Reading a designed interface one change at a time

The target is Bis(5'-nucleosyl)-tetraphosphatase [asymmetrical] from Thermoplasmata archaeon, and the binder is a minibinder of 77 residues.

Target sequence: MKPGTLPFRADAPIVPELSAGAVVVYEPSGEFLLIHLADEDRWCLPKGHVDPGESLAQAARREIVEETGIDSVDLREEIGEIAYRFYRPREGSNVLKTAIYFLAYTPTRSVRLEPIFDRHAWLAPEEALSTVTYETDRTVVARARDRVRSPRSPGRPSGPARP

Starting binder sequence: MTKEELEEALELAQDILSFKQLPGGGEGREDIIELLEIAYSIPNYQKFFPPKESYTIPEIKAIIERLKKELEELDKQ

Structure prediction before any mutation:
Amino acid sequence: MKPGTLPFRADAPIVPELSAGAVVVYEPSGEFLLIHLADEDRWCLPKGHVDPGESLAQAARREIVEETGIDSVDLREEIGEIAYRFYRPREGSNVLKTAIYFLAYTPTRSVRLEPIFDRHAWLAPEEALSTVTYETDRTVVARARDRVRSPRSPGRPSGPARP
Amino acid sequence: MTKEELEEALELAQDILSFKQLPGGGEGREDIIELLEIAYSIPNYQKFFPPKESYTIPEIKAIIERLKKELEELDKQ
Repeated sequence: MKPGTLPFRADAPIVPELSAGAVVVYEPSGEFLLIHLADEDRWCLPKGHVDPGESLAQAARREIVEETGIDSVDLREEIGEIAYRFYRPREGSNVLKTAIYFLAYTPTRSVRLEPIFDRHAWLAPEEALSTVTYETDRTVVARARDRVRSPRSPGRPSGPARP
Repeated sequence: MTKEELEEALELAQDILSFKQLPGGGEGREDIIELLEIAYSIPNYQKFFPPKESYTIPEIKAIIERLKKELEELDKQ
């Protein structure tokens, strides 16, 4: 049974919303950070709205600090994008939500969570993949796992421009 | 409660649940707070939404089931 939804309304305007987040990796072990939303009983990635005037990278760094207290991150490449639509009844508009995720490395395991999160976990990539709640987030975690298994260096091209 | 009031309370509860289930976790937090403030401001709704700081997903699902049950009982009359 599917309880209430926020179905897209074809007759309503579309308002874009942009978020940025990260798969945060503990450099010494390669473990991924997941954070738990108590209200929703869900394991997720740090993520939040991009503020006016921020780049995606600035927003991702800010959200990592705000949500997890980790202020020492080496933000690397974008590794994934999640997009979805929902209707926001009180504004009378559809939202087209886009969340861009970075790979980020940190030398610390010290976490201080924003109060809406009740716990965190540092997990090996395969454990993180099976633990994260949303299927869309699972795709992002899988891409991060693949990148840390076979890291791309700037000086090691995998595909020449022409065969 | 009237059928209309029950239907409106059910829609409110279903919207709250839908925001809690958005991908990425915590996405609709401000929307949920606003919806709960509406529910708390309507005296007839407080029997389903007793004031509290937040509701878990199981709690909202239970409210939805109670509201559906009340609507079913009205339809039998």

Every structure and every verdict on binding below comes from computational prediction; none has been measured in a laboratory.

The first mutant carries Q21Y, a change near the end of the binder's first helix. Its predicted binding is far weaker, so the starting design remains the incumbent. In the incumbent, Gln21 makes only slight contact with the target's Arg42 and Tyr134. With tyrosine there, the model no longer settles on a reliable way for the two proteins to dock, so no new contacts can be read. A likely reason is size: a bulky aromatic ring replaces a slimmer polar chain at a spot that may have little room for it.

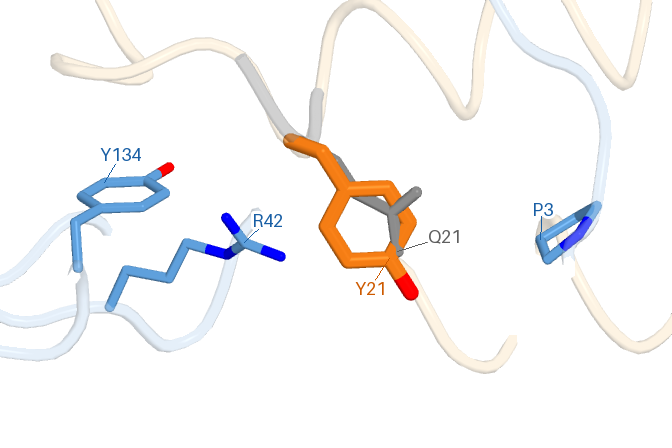
Q21Y, with the old side chain in gray, the new one in orange and the target's Pro3, Arg42 and Tyr134 in blue, the mutant laid onto the incumbent's pose. The close-ups each come from a single predicted structure, whose polar contacts are dashed; some don't hold up in repeat predictions, and the text doesn't count them.

The next mutant has E27R, in the loop after the first helix. It ranks far lower, and the incumbent stays. Glu27 forms salt bridges with the target's Lys47 and Lys97 and rests against Lys97, although it also sits close to the target's Glu17, which has the same negative charge. The arginine mutant has no dependable predicted pose. The probable problem is charge: arginine is positive, like the two lysines, so it cannot replace the salt bridges that glutamate makes with them.

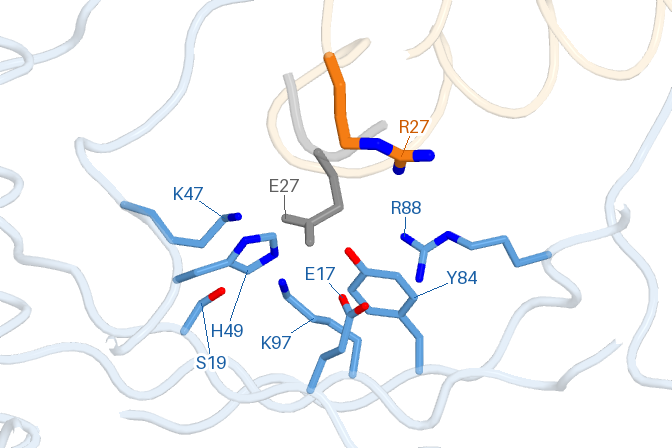
E27R, laid onto the incumbent's pose, near the target's Glu17, Ser19, Lys47, His49, Tyr84, Arg88 and Lys97.

L22W changes the loop residue that directly follows the first helix. This mutant comes out behind in the prediction, by a plain margin, and is not carried forward. In the incumbent, the side chain of Leu22 lies against the target's Phe86, while its backbone hydrogen-bonds to Tyr134. Tryptophan is also hydrophobic, yet the model finds no trustworthy placement for this mutant. That suggests the trouble is size, with the large double ring too big for the space leucine fills.

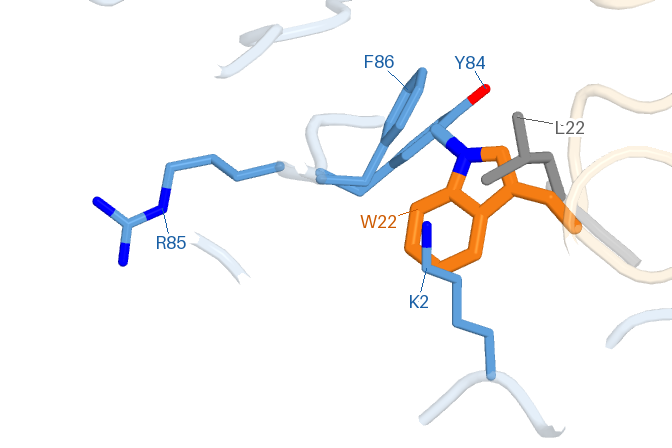
L22W, with the target's Lys2, Tyr84, Arg85 and Phe86.

In the second helix, the change is D31W. Predicted affinity decreases sharply, and the incumbent holds. Asp31 touches the target's Arg88 and forms a salt bridge with it. Once tryptophan takes its place, the docked arrangement is no longer predicted with any confidence. Tryptophan has no charge, so the loss of the salt bridge is the natural suspect, though its much greater bulk could matter too.

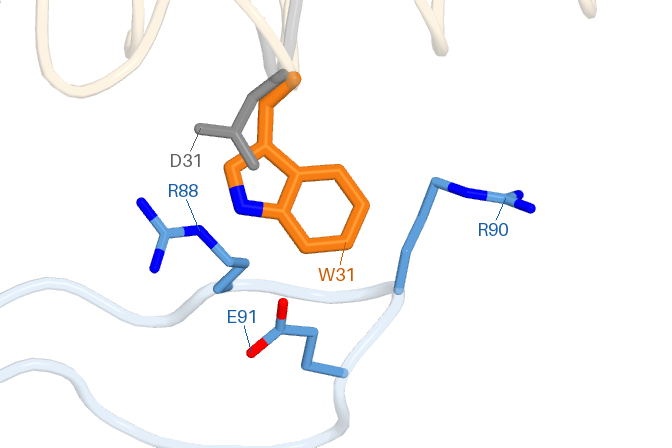
D31W, laid onto the incumbent's pose, beside the target's Arg88, Arg90 and Glu91.

I57H falls in the binder's fourth helix. The mutant ranks far lower, leaving the incumbent in place. Ile57 does two jobs: its backbone hydrogen-bonds with the backbone of the target's Asp39, and its side chain lies against Glu40. With histidine, the prediction offers no clear pose. Since any residue has a backbone, the side chain is the likelier cause, and histidine's polar ring is probably a poor substitute for isoleucine's hydrophobic surface.

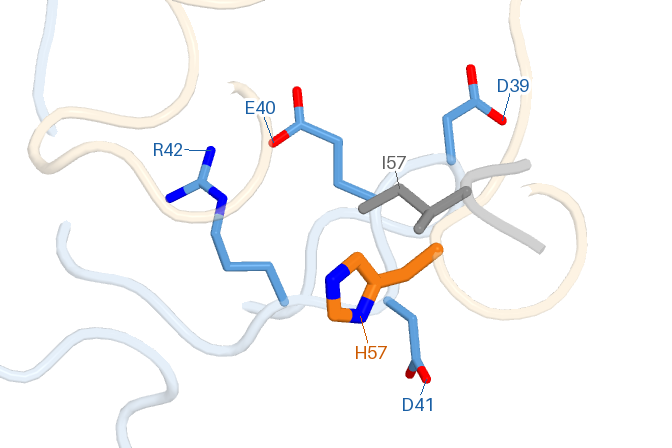
I57H, with the target's Asp39, Glu40, Asp41 and Arg42.

Farther along the same helix comes E65K, which reverses a charge. Predicted binding is essentially unchanged, so the incumbent is kept. Neither Glu65 nor Lys65 holds a lasting contact with the target, which fits the flat result. The model does show differences elsewhere: the binder's Glu34 no longer rests on the target's Arg90, and Ile57 loses both its backbone hydrogen bond with Asp39 and its contact with Glu40. Why those losses leave the ranking unmoved is not clear from the contacts.

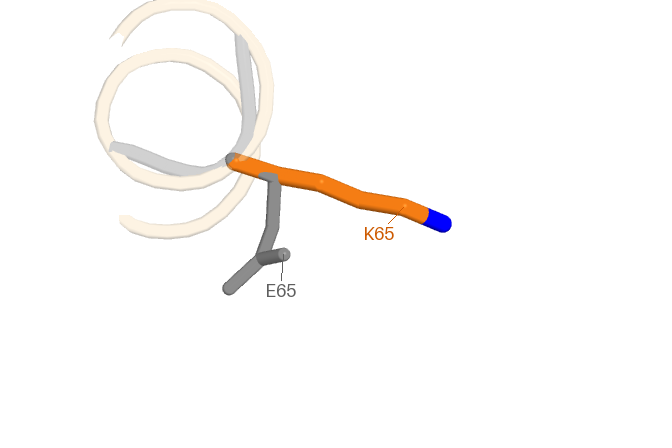
E65K, with the old binder laid onto the new pose and no target residue close enough to be drawn.

L22I returns to the loop position after the first helix. The mutant comes out behind in the prediction, again by a plain margin, and the incumbent stands. The contacts at stake are those already met: Leu22's side chain against the target's Phe86, and its backbone hydrogen bond to Tyr134. Isoleucine has the same number of atoms as leucine and is just as hydrophobic, but the complex is not predicted reliably. Shape is the remaining difference, so the inference is that this site is sensitive to where the side chain branches, as well as to its size.

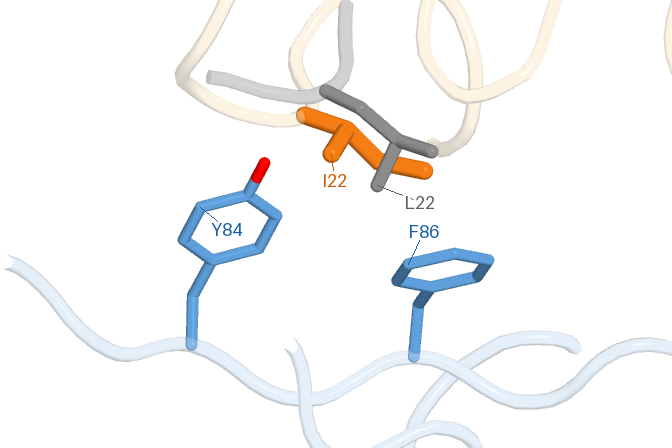
L22I, with the target's Tyr84 and Phe86.

S18G strips a side chain from the first helix. Predicted binding is far stronger, and this mutant becomes the new incumbent. The result is surprising on the contacts alone. Ser18 uses its side chain to hydrogen-bond to the backbone of the target's Gly4 and Thr5, and it also lies against Thr5 and Leu6. Gly18 keeps only a light touch on Thr5 and Leu6. Glycine also tends to loosen helices. Nothing in the listed contacts explains the gain, so it is best remembered as a clear prediction without a clear cause.

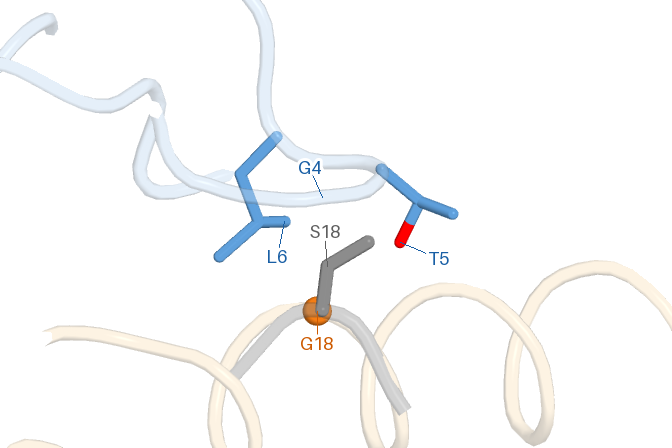
S18G, with the target's Gly4, Thr5 and Leu6.

Working now from the S18G design, the next mutant carries P23A in the loop after the first helix. Its predicted affinity drops by a large amount, and the incumbent is unchanged. Pro23 sits against the target's Met1 and Tyr84, and its backbone hydrogen-bonds to Tyr84. The alanine mutant has no pose the model can commit to. Alanine is hydrophobic but much smaller, so the missing bulk of the proline ring is the likely loss.

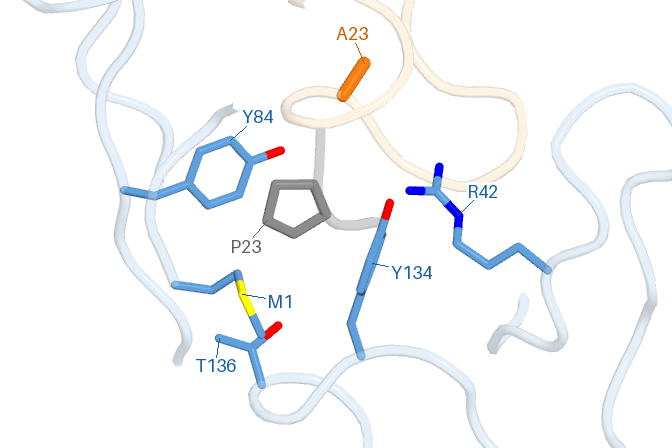
P23A, laid onto the incumbent's pose, near the target's Met1, Arg42, Tyr84, Tyr134 and Thr136.

The same proline is changed again in P23N. This mutant, too, ranks far lower and is set aside. The incumbent's contacts are as before, with the proline ring on Met1 and Tyr84 and a backbone hydrogen bond to Tyr84. Asparagine is closer to proline in size than alanine is, yet the docking is still left unresolved. Its polar side chain probably cannot replace the ring's hydrophobic surface.

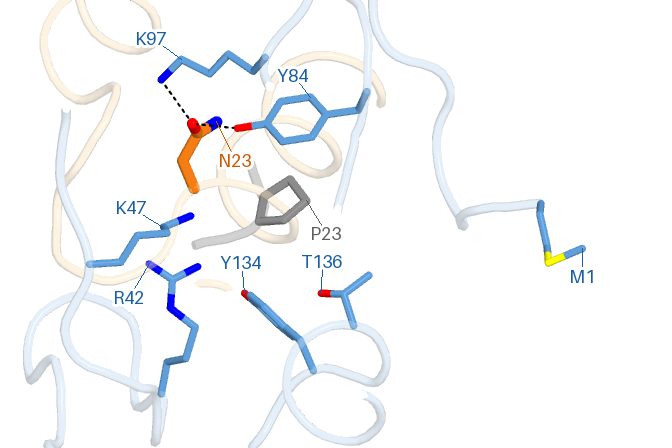
P23N, with the target's Met1, Arg42, Lys47, Tyr84, Lys97, Tyr134 and Thr136.

E27D shortens the acidic side chain in the loop while keeping its charge. The mutant comes out ahead in the prediction, by a plain margin, and becomes the incumbent, now S18G+E27D. Asp27 keeps the salt bridges with the target's Lys47 and Lys97 and the hydrogen bond to Tyr84. It gives up the contact along Lys97, and the crowding of like charge near the target's Glu17 is no longer seen. Easing that repulsion may account for the gain. Nearby, the backbone of the binder's Gly25 gains a hydrogen bond to Lys47, while that of Gln21 loses one to Tyr134.

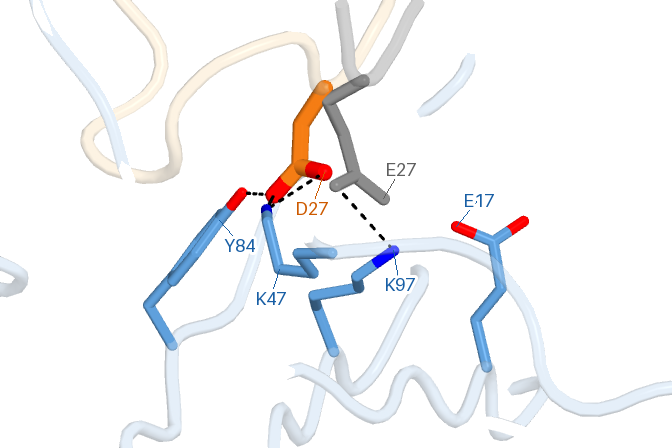
E27D, with the target's Glu17, Lys47, Tyr84 and Lys97.

L22V trims the hydrophobic residue after the first helix. Predicted binding is far weaker, so S18G+E27D remains the incumbent. There, Leu22 lies against the target's Tyr84 and Phe86. Valine is hydrophobic as well but smaller, and the model cannot place the mutant with confidence. The likely reading is that valine fills too little of the space beside those two aromatic rings.

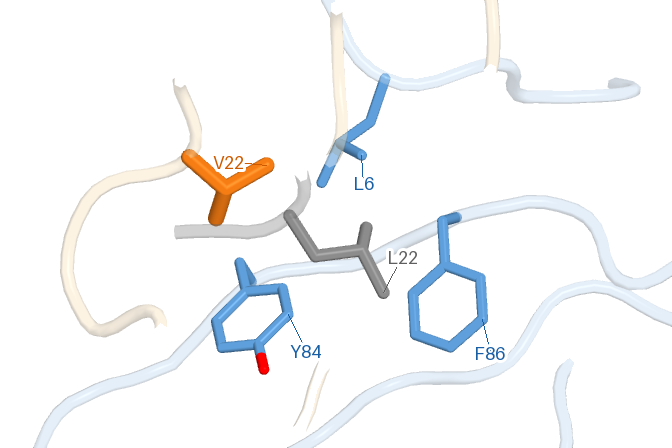
L22V, with the target's Leu6, Tyr84 and Phe86.

Q14R lies earlier in the first helix. The mutant falls far behind in the prediction and is not kept. Gln14 rests against the target's Pro3, a modest contact near the start of the target chain. With arginine, no well-defined complex emerges. Arginine is longer and carries a positive charge, which a proline cannot pair with, so it may simply fit this spot poorly; the single contact seen before says little more.

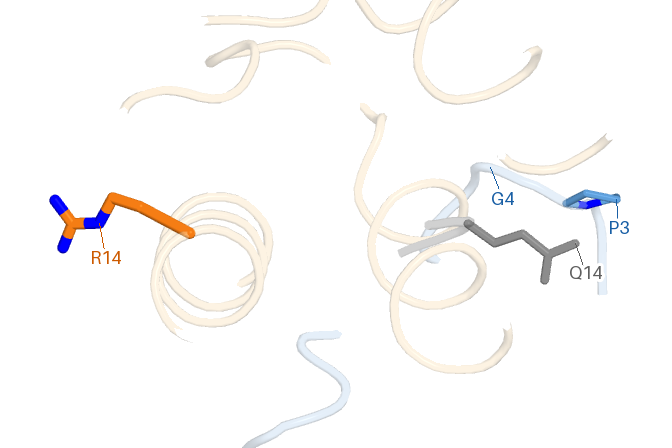
Q14R, laid onto the incumbent's pose, beside the target's Pro3 and Gly4.

G25Q puts a side chain on a loop residue that has none. Predicted affinity decreases greatly, and the incumbent stays. Gly25 contributes through its backbone, which hydrogen-bonds to the target's Lys47. The glutamine mutant yields no firm pose. Glutamine still has a backbone that could in principle make the bond, so the added bulk is the probable obstacle, in a place where the chain runs close to the target.

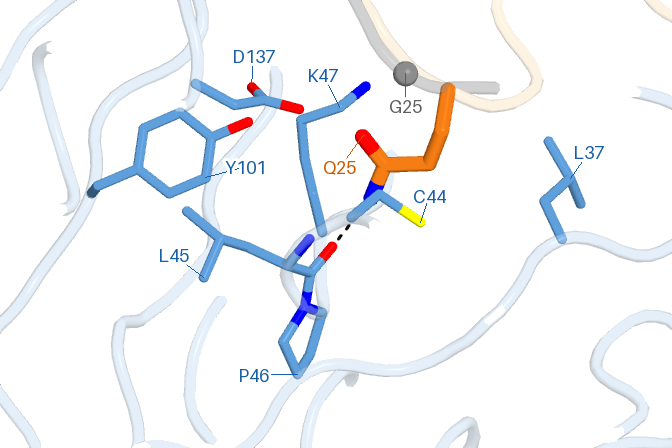
G25Q, with the target's Leu37, Cys44, Leu45, Pro46, Lys47, Tyr101 and Asp137.

D31R brings a second change to the aspartate in the second helix. The mutant ranks far lower, and the incumbent is retained. As before, Asp31 touches the target's Arg88 and forms a salt bridge with it. Arginine turns that attraction into a meeting of two positive charges, which is the likely reason the model loses its grip on the complex.

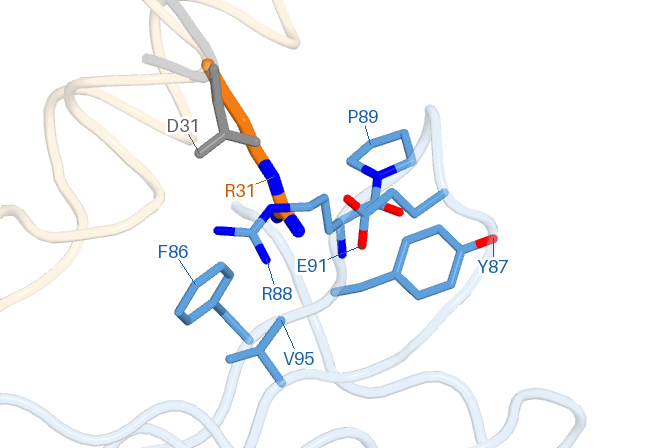
D31R, laid onto the incumbent's pose, near the target's Phe86, Tyr87, Arg88, Pro89, Glu91 and Val95.

Q21N shortens the polar side chain near the end of the first helix. Predicted binding is stronger, by a plain margin, and the incumbent becomes S18G+E27D+Q21N. In the previous incumbent, the side chain of Gln21 hydrogen-bonds to the backbone of the target's Gly4, and Asn21 makes the same bond. The contact therefore does not explain the gain by itself. Asparagine has the same amide group on a shorter chain, so a more compact fit is a reasonable guess, but no more than that.

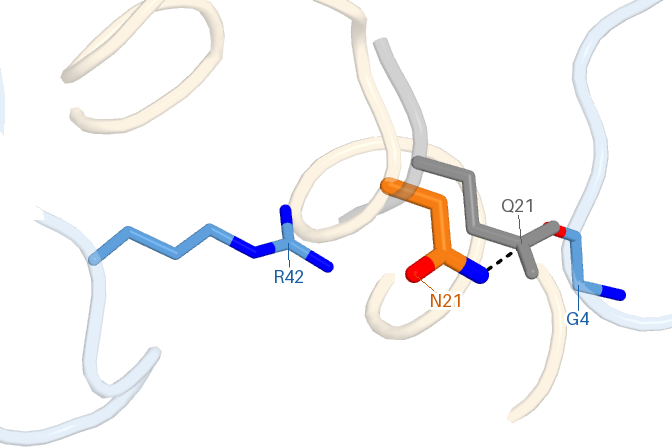
Q21N, with the target's Gly4 and Arg42.

G24Y places a large aromatic residue in the binder's glycine-containing loop. It comes out far behind in the prediction, and the incumbent is kept. Here the model does give a pose. Gly24 makes only light contact with the target's Lys47, Tyr84 and Tyr134, whereas Tyr24 lies against Cys44 and Lys47 and its side chain hydrogen-bonds to the backbone of Leu45. The binder's Ser54 also comes to rest on Asp39. In exchange, Lys20 loses its salt bridge with Glu40, Leu22 its contact with Tyr84, and Gly25 its backbone hydrogen bond to Lys47. The bulky ring probably disturbs its neighbors more than its own contacts repay.

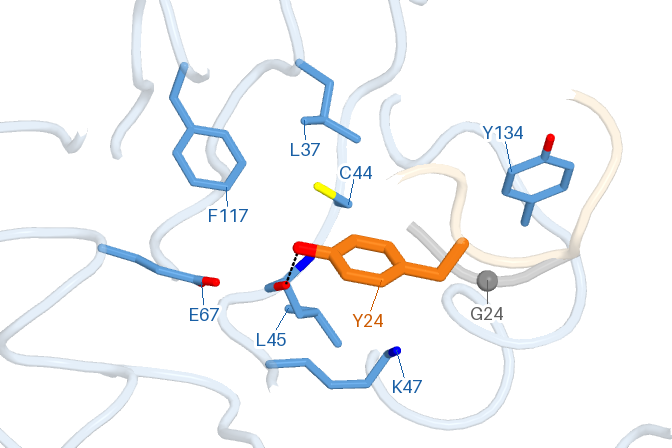
G24Y, with the target's Leu37, Cys44, Leu45, Lys47, Glu67, Phe117 and Tyr134.

The best design overall is therefore S18G+E27D+Q21N, which ranks far higher than the starting design and has a confidently predicted interface.

Final binder sequence: MTKEELEEALELAQDILGFKNLPGGGDGREDIIELLEIAYSIPNYQKFFPPKESYTIPEIKAIIERLKKELEELDKQ

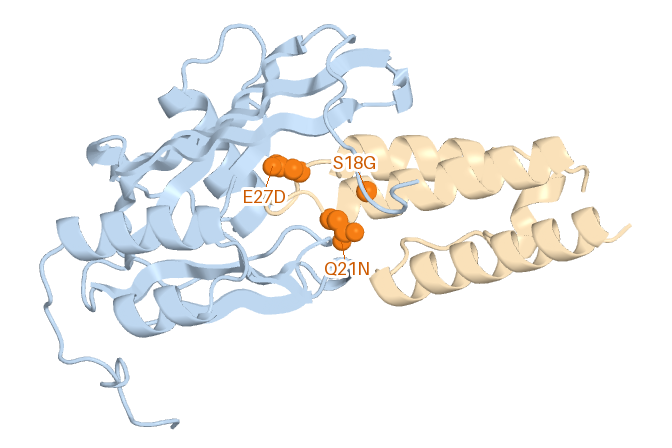
The whole final complex, with the target in pale blue, the binder in pale orange and the side chains that differ from the start as orange spheres.

What does this target want from a binder? At its center, the predictions favor a hydrophobic patch facing the target's Leu6, Tyr84 and Phe86. Leucine at position 22 serves it best among the residues tried: tryptophan, isoleucine and valine all rank lower, so hydrophobic character alone is not enough. Proline at 23 belongs to the same region, and neither alanine nor asparagine replaces it. Phe19 also lies against Leu6 and Phe86, though no change tests it.

Around this patch, the target is rich in positive charge, and the predictions favor acids placed to meet it. Position 27 wants a negative side chain for Lys47 and Lys97, with aspartate ahead of glutamate and arginine far behind. Position 31 wants aspartate for Arg88; both tryptophan and arginine fare badly. At the other edge, where the target shows Asp39 and Glu40, isoleucine at 57 is favored over histidine, and Lys20 offers a matching positive charge, though it is untested.

Where the chains run close, small residues do better. Glycine is favored at 24 and 25 over the larger residues tried, and at 18 over serine, for reasons the contacts leave open. Position 21 favors a short amide: asparagine ranks above glutamine, and tyrosine far below it. Glutamine at 14 is preferred to arginine. Position 65, away from the target, accepts either charge.

The things to avoid, then, are positive charge facing the target's lysines and arginines, bulk in the tight loop, and the assumption that one hydrophobic residue can stand in for another. These remain lessons about what the predictions favor, and only an experiment could show whether any of these designs binds.